Side-chain substitutions in a minibinder against a DUF2087 domain-containing protein

The target is a DUF2087 domain-containing protein from Micrococcales.

Target sequence: MDRARSSDPTGVGDPAPATPPASVARFFRHGTLPVMPRRLADRDRVLAYVASRTLPVDDPVGERALTLRLAELTRDPVGLRRALVDAGLVTRTRDGAEYWRTRVTEFDAL

Starting binder sequence: SEEEEEERRAKLSLIGMARRMYRKLVKYGVSKEVAEDYLRRLVEAAERGDFAEFRRINHEAKALFERAEAAQ

A model of the two together, with the target as the first chain:
């Protein structure tokens, strides 16, 4: 019937919930990420949530579109975008015009 | 060069995406002939570095499997 709840990555187009799950909720205030978590494990988990919230698996997007989505989560969308790339969650073309996911995350099943 | 290696990595990532699209199309009942055509077009675009064309073809294929999925 409704296949939107499948954990299969083919559920492209269904972003992670706007309300952060309990595992990362403490890092968000009023829906935004005011500072990056200090501990690396927390940073990795927050970035995983951000990736699943903003960029569907197997659905490349343009730089402007991704940056606008990230701006809903932070005052530094360019920095957060860079962090997603540095974490290996997202990659891009050499000219930075196109971005896409390189890994599924624990939040893609939500 | 480092730039060439970075571009190769991006192309391989996109070829992996194209293969996943092929499997999705077949899973939802799209004929193998149609799915193979999409795979060829996606791989060729990735190989020549035409990433905008890749995105366009990928969106077309995605719309097809979403319609096929909805019809089931």
């Amino acid at each position: 019937m409704d296949r939107a709840r499948s954990s299969d990555p083919t559920g492209v187009g269904d972003p992670a919930p706007a309300t952060p799950p309990a595992s990362v909720a403490r890092f968000f205030r009023h829906g935004t990420l005011p500072v990056m978590p200090r501990r690396l494990a927390d940073r990795d988990r927050v970035l995983a949530y951000v990736a699943s919230r903003t960029l569907p698996v197997d659905d490349p997007v343009g730089e402007r579109a991704l940056t606008l989505r990230l701006a809903e989560l932070t005052r530094d969308p360019v920095g957060l975008r860079r962090a997603l790339v540095d974490a290996g969650l997202v990659t891009r073309t050499r000219d930075g015009a196109e971005y896409w996911r390189t890994r599924v995350t624990e939040f893609d099943a939500l | 060069s480092e730039e060439e290696e970075e571009e190769r990595r991006a192309k391989l990532s996109l070829i992996g995406m194209a293969r996943r699209m092929y499997r999705k199309l077949v899973k939802y009942g799209v004929s193998k002939e149609v799915a193979e055509d999409y795979l060829r077009r996606l791989v060729e675009a990735a190989e020549r570095g035409d990433f905008a064309e890749f995105r366009r073809i990928n969106h077309e294929a995605k719309a097809l499997f979403e319609r096929a999925e909805a019809a089931q």

All structures and changes in binding described here come from prediction, not measurement.

1. Does tyrosine in place of the binder's Arg55 damage predicted binding? It does, severely. Arg55, on helix 3, rests against the target's Pro60 and forms a salt bridge with its Glu98. Tyrosine cannot supply that positive charge, which may be why the variant has no reliable bound position. The starting design remains the parent sequence.

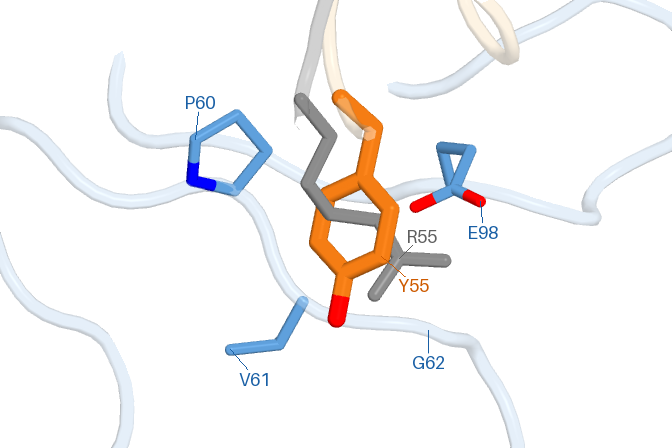
Binder Arg55 (gray) and the tyrosine replacing it (orange), with target Pro60, Val61, Gly62 and Glu98 (blue). Only one of the repeated predictions is pictured each time, with dashes for its possible hydrogen bonds; the text goes by what most predictions agree on, which may be fewer bonds.

2. Does arginine in place of the binder's Glu69 weaken or strengthen the modelled association? It strengthens it. Neither side chain at this helix 3 position makes a lasting contact with the target at this step, so contacts do not explain the gain, though reversing the charge may suit the target's acidic loops. Arg69 joins the parent sequence.

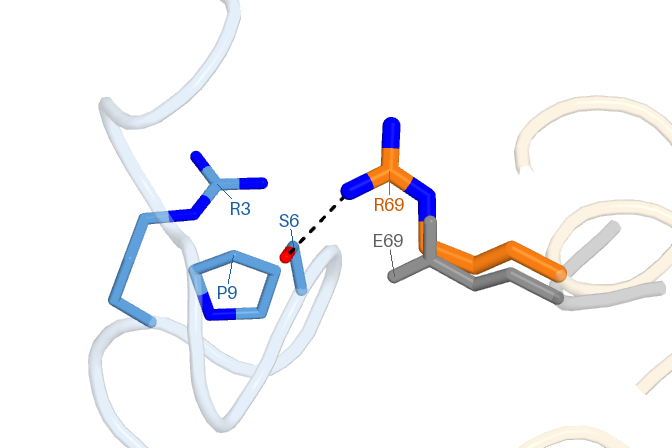
Arginine in place of binder Glu69, with target Arg3, Ser6 and Pro9.

3. Does aspartate in place of the binder's Glu6 improve complementarity at the interface? No, predicted binding is about the same. Glu6, on helix 1, forms a salt bridge with target Arg92, whereas the shorter aspartate holds no consistent contact. The bridge therefore seems to contribute little. Glu6 stays.

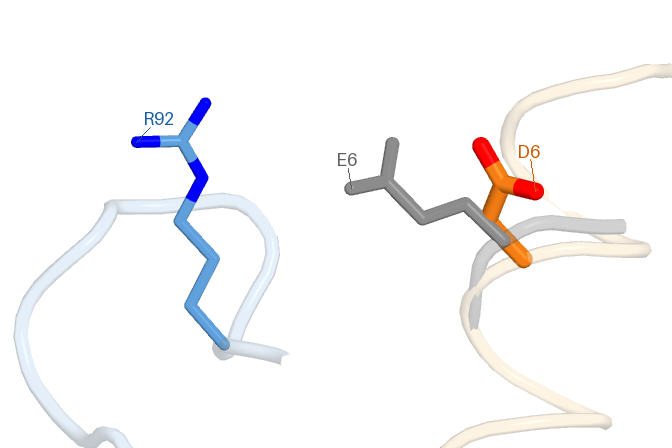
Aspartate in place of binder Glu6, with target Arg92.

4. Gain, loss or no change from aspartate in place of the binder's Glu3? No real change is predicted. Near the start of helix 1, either acid lies against target Arg94 and pairs with its charge, so the extra reach of glutamate appears unnecessary. The parent sequence keeps Glu3.

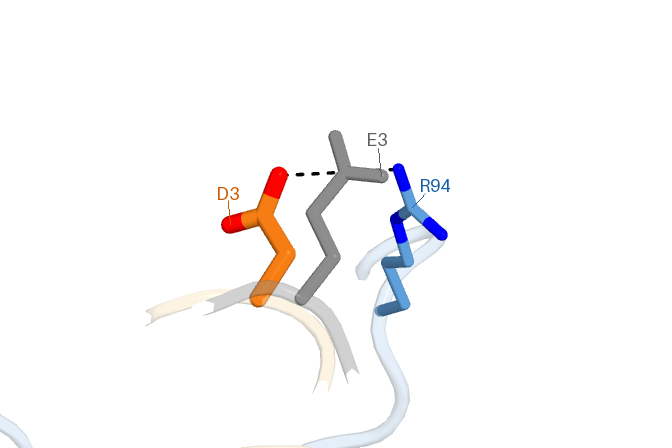
Aspartate in place of binder Glu3, with target Arg94.

5. Is methionine in place of the binder's Phe51 expected to harm binding? It isn't; binding holds steady. Phe51, on helix 3, leans on target Thr93. The flexible methionine also reaches target Pro60, Glu98 and Trp100, while binder Glu3 stops packing against target Arg94. The wider spread of contacts brings no net advantage, and Phe51 stays.

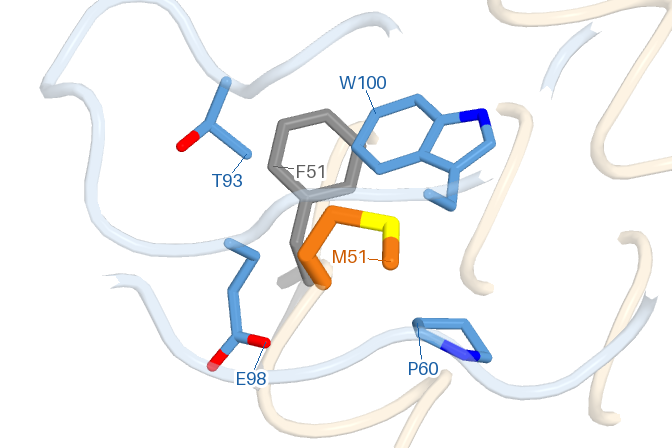
Methionine in place of binder Phe51, with target Pro60, Thr93, Glu98 and Trp100.

6. Does threonine in place of the binder's Ser13 loosen or tighten predicted binding? It does neither. Both residues offer a hydroxyl from helix 1, and both hydrogen-bond to target Trp100. Threonine's extra methyl group finds no new contact, and the substitution is not kept.

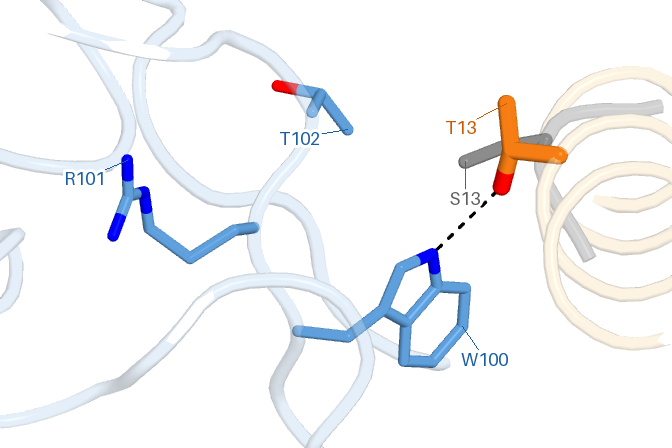
Threonine in place of binder Ser13, with target Trp100, Arg101 and Thr102.

7. Does tyrosine in place of the binder's Ala10 improve the fit to the target? No, predicted binding is far worse. Ala10, on helix 1, sits directly against target Trp100, and with tyrosine the binder can no longer be placed with confidence. A space that suits a methyl group probably cannot take an aromatic ring. Ala10 stays.

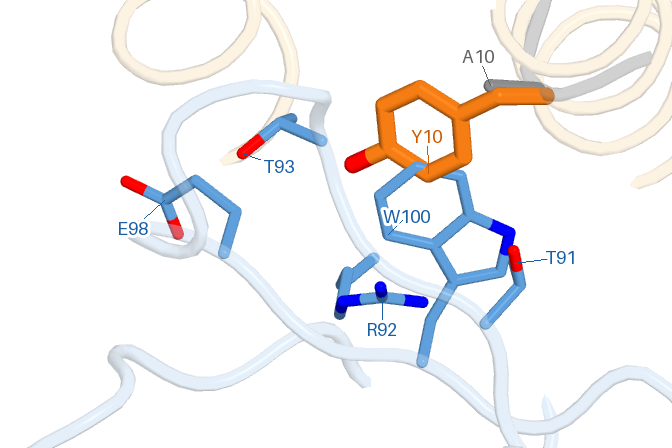
Tyrosine in place of binder Ala10, overlaid on the parent's pose, with target Thr91, Arg92, Thr93, Glu98 and Trp100.

8. Gain, loss or no change from tyrosine in place of the binder's Met17? A large predicted loss. Met17 extends from helix 1 to lie among target Asp58, Pro60 and Trp100, whereas the variant settles into no convincing complex. The broad, rigid ring is likely the wrong shape for this site, and the substitution is dropped.

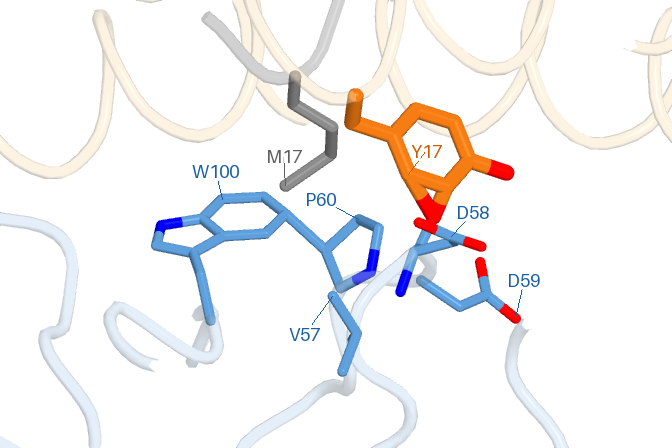
Tyrosine in place of binder Met17, with target Val57, Asp58, Asp59, Pro60 and Trp100.

9. Does isoleucine in place of the binder's Met17 damage computed binding? It doesn't; binding improves. Isoleucine meets the same target residues as methionine: Asp58, Pro60 and Trp100. With no new partner to explain the gain, one possibility is that a compact, branched hydrophobic side chain fills the site while giving up less freedom of movement. Ile17 enters the parent sequence.

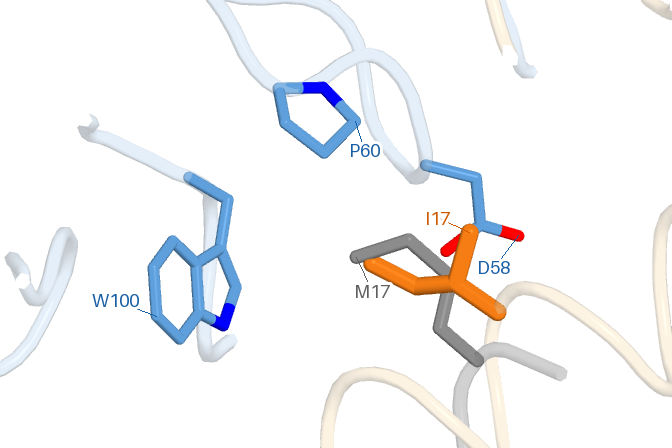
Isoleucine in place of binder Met17, with target Asp58, Pro60 and Trp100.

10. Does alanine in place of the binder's Phe51 weaken or strengthen the predicted association? Neither. In the current parent, Phe51 contacts target Thr93 and Glu98, and alanine retains only Glu98. Binder Ala52 also comes to rest on that glutamate, while binder Lys62 loses its packing against target Asp59. The ring appears dispensable, but removing it gains nothing, so Phe51 stays.

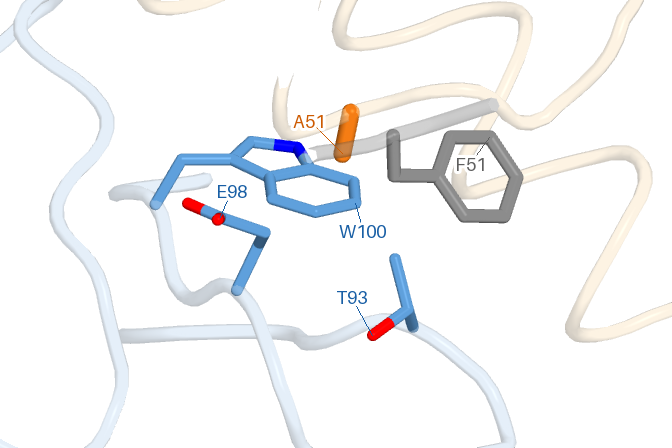
Alanine in place of binder Phe51, with target Thr93, Glu98 and Trp100.

11. Does tyrosine in place of the binder's Phe51 make the surfaces more complementary? No, modelled binding is essentially unchanged. Either ring lies against target Thr93 and Glu98, and in the variant binder Ser13 also presses on target Trp100. The added hydroxyl is tolerated but is not carried forward.

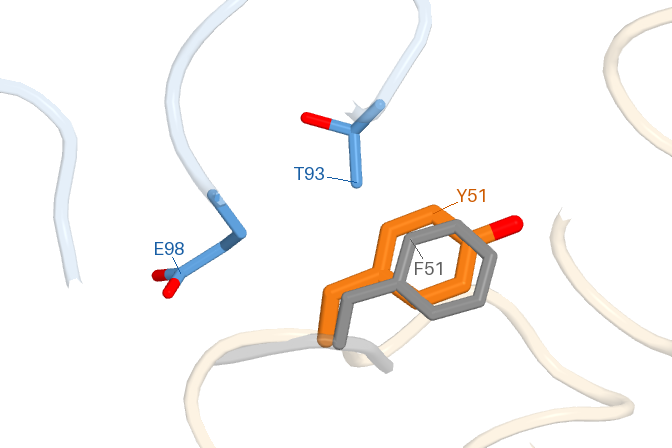
Tyrosine in place of binder Phe51, with target Thr93 and Glu98.

12. Gain, loss or no change from leucine in place of the binder's Ala52? A predicted loss. At this helix 3 position, alanine and leucine both merely graze target Glu98, so the contacts leave the decline unexplained. The parent sequence keeps Ala52.

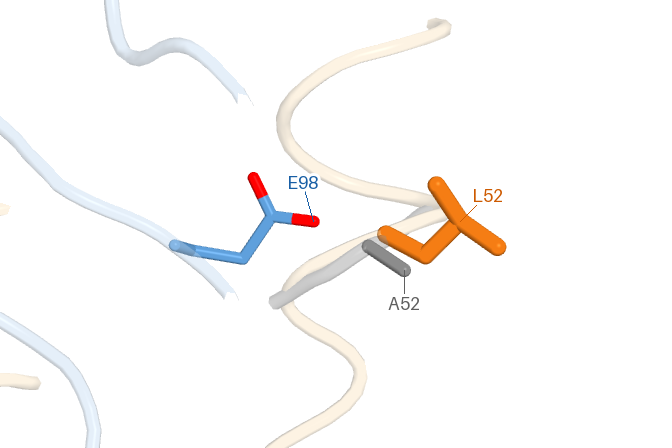
Leucine in place of binder Ala52, with target Glu98.

13. Is tyrosine in place of the binder's Asn58 predicted to impair binding? It is; binding suffers greatly. Asn58, on helix 3, hydrogen-bonds to the backbone of target Asp58. Tyrosine keeps such a bond and adds packing against target Asp58 and Pro60, but binder Lys62 no longer rests on target Asp59. Making room for the ring may disturb how the helix meets this loop. Asn58 stays.

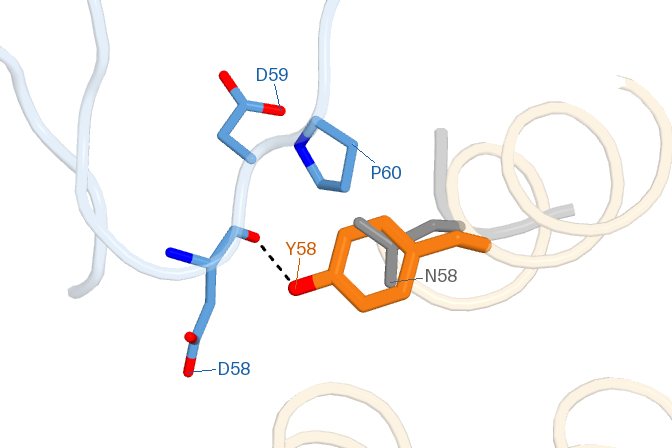
Tyrosine in place of binder Asn58, with target Asp58, Asp59 and Pro60.

14. Does histidine in place of the binder's Glu3 weaken or strengthen computed binding? It does neither. Histidine still lies along target Arg94 but lacks glutamate's salt bridge to it, which suggests that this charge pair matters little. The substitution is not adopted.

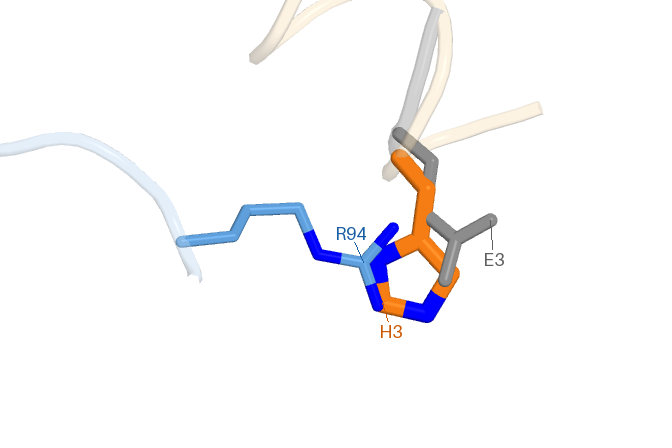
Histidine in place of binder Glu3, with target Arg94.

15. Does glutamine in place of the binder's Phe51 improve complementarity with the target? No, predicted binding worsens sharply. Phenylalanine's contacts with target Thr93 and Glu98 give way to an uncertain binding arrangement. Because methionine, alanine and tyrosine are all tolerated, losing the ring cannot be the whole cause; a strongly polar amide may be unwelcome here. Phe51 remains.

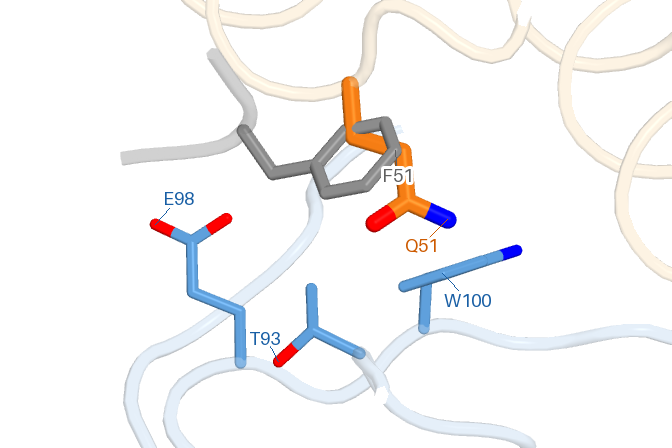
Glutamine in place of binder Phe51, with target Thr93, Glu98 and Trp100.

16. Gain, loss or no change from aspartate in place of the binder's Ser13? A predicted gain. Aspartate preserves the hydrogen bond to target Trp100 and also packs against that residue. Its carboxylate may accept a stronger bond from the indole NH than the hydroxyl of serine or threonine can. Asp13 joins the parent sequence.

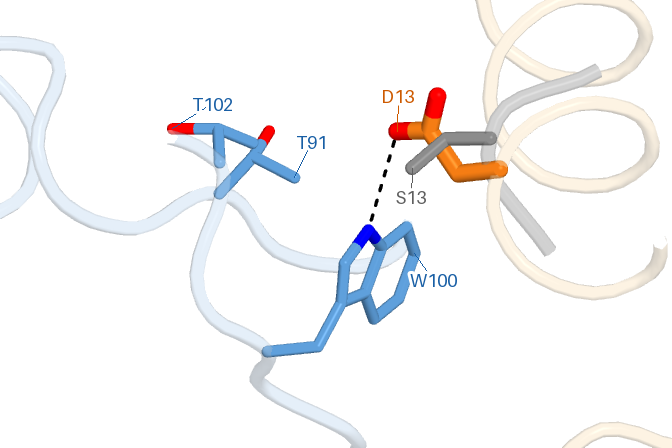
Aspartate in place of binder Ser13, with target Thr91, Trp100 and Thr102.

17. Does glutamine in place of the binder's Glu6 damage modelled binding? It doesn't; binding is stable. In this parent, Glu6 forms its salt bridge with target Arg94. Neutral glutamine only brushes target Arg92, Thr93 and Arg94, again suggesting that a bridge from this position is optional. Glu6 is retained.

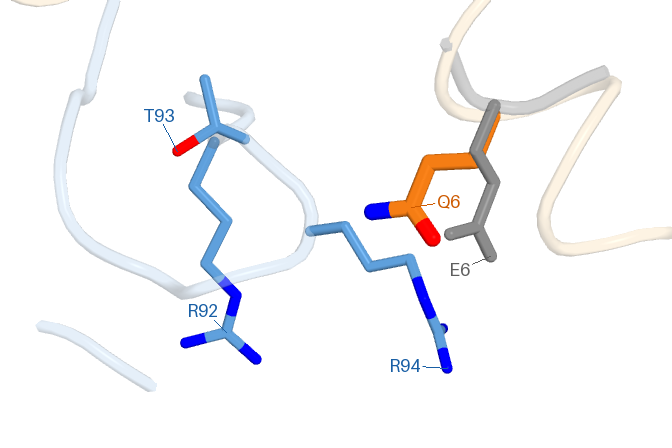
Glutamine in place of binder Glu6, with target Arg92, Thr93 and Arg94.

18. Does lysine in place of the binder's Glu6 loosen or tighten the predicted association? Neither. The bridge to target Arg94 disappears, leaving a glancing contact with target Arg92. Even a reversed charge is tolerated, perhaps because the side chain can turn toward solvent. The parent sequence is unchanged.

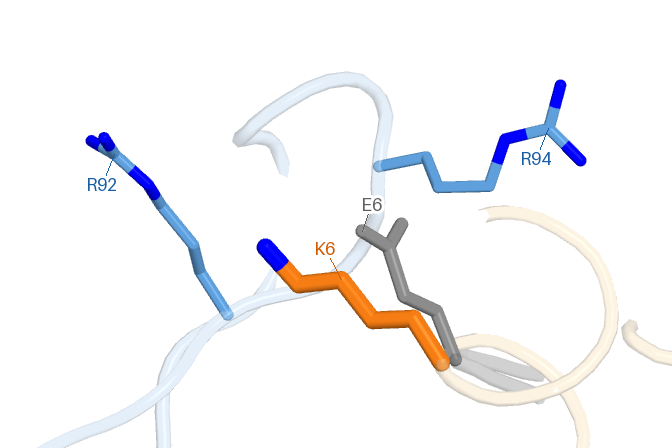
Lysine in place of binder Glu6, with target Arg92 and Arg94.

19. Does lysine in place of the binder's Arg55 improve the fit at the interface? No, predicted binding stays about level. Arginine here lies across target Pro60, Val61, Gly62 and Glu98; lysine keeps just the Pro60 contact and the salt bridge to Glu98. Meanwhile, target Trp100 gains contact with binder Phe51 and loses it with binder Leu14, and binder Lys62 stops packing against target Asp59. Set beside the tyrosine result, this suggests that positive charge matters more than breadth of contact. Arg55 stays.

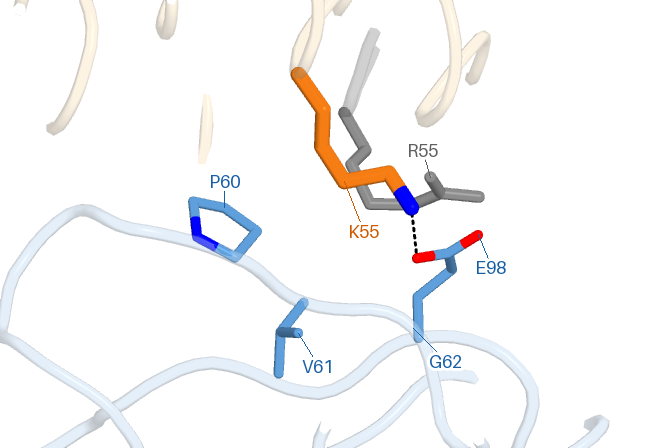
Lysine in place of binder Arg55, with target Pro60, Val61, Gly62 and Glu98.

The best design carries aspartate in place of Ser13, isoleucine in place of Met17 and arginine in place of Glu69. It is predicted to bind far better than the starting design, and its interface is modelled with confidence.

Final binder sequence: SEEEEEERRAKLDLIGIARRMYRKLVKYGVSKEVAEDYLRRLVEAAERGDFAEFRRINHEAKALFERARAAQ

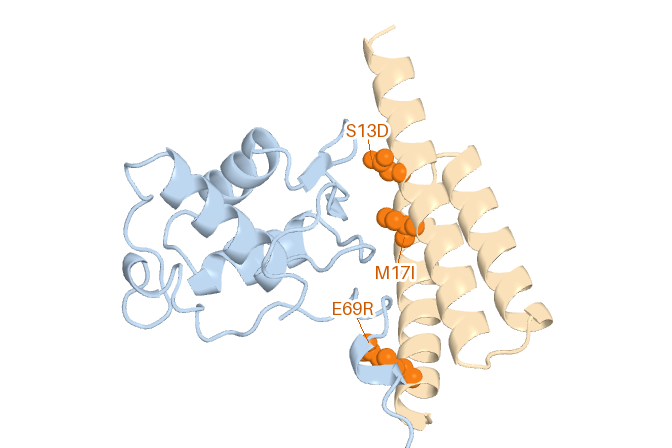
The whole final complex, with the target in pale blue, the binder in pale orange and the substituted side chains as orange spheres.

The predictions favor a binder that covers the target's Trp100 and its loop from Asp58 to Pro60. On helix 1, this calls for a small residue at position 10, a hydrogen-bond acceptor at 13 (aspartate does best of those tried) and a compact hydrophobic residue such as isoleucine at 17. Binder Leu14 also rests on the tryptophan and binder Arg20 pairs with target Asp58, though neither is varied.

On helix 3, the predictions favor arginine or lysine at 55 to pair with target Glu98, asparagine at 58 to bond to the loop's backbone, and a largely nonpolar residue, small or large, at 51. Positive charge also seems to suit the target's acidic loops: in the final model, binder Lys27, Lys62 and Arg69 form salt bridges with target Asp8, Asp59 and Asp14, respectively, although the Arg69 bridge is not evident when that residue is first introduced. Binder positions 3 and 6 accept every substitution tried, without gain. The choices to avoid, as modelled, are tyrosine at binder positions 10, 17, 55 or 58, glutamine at 51 and leucine at 52.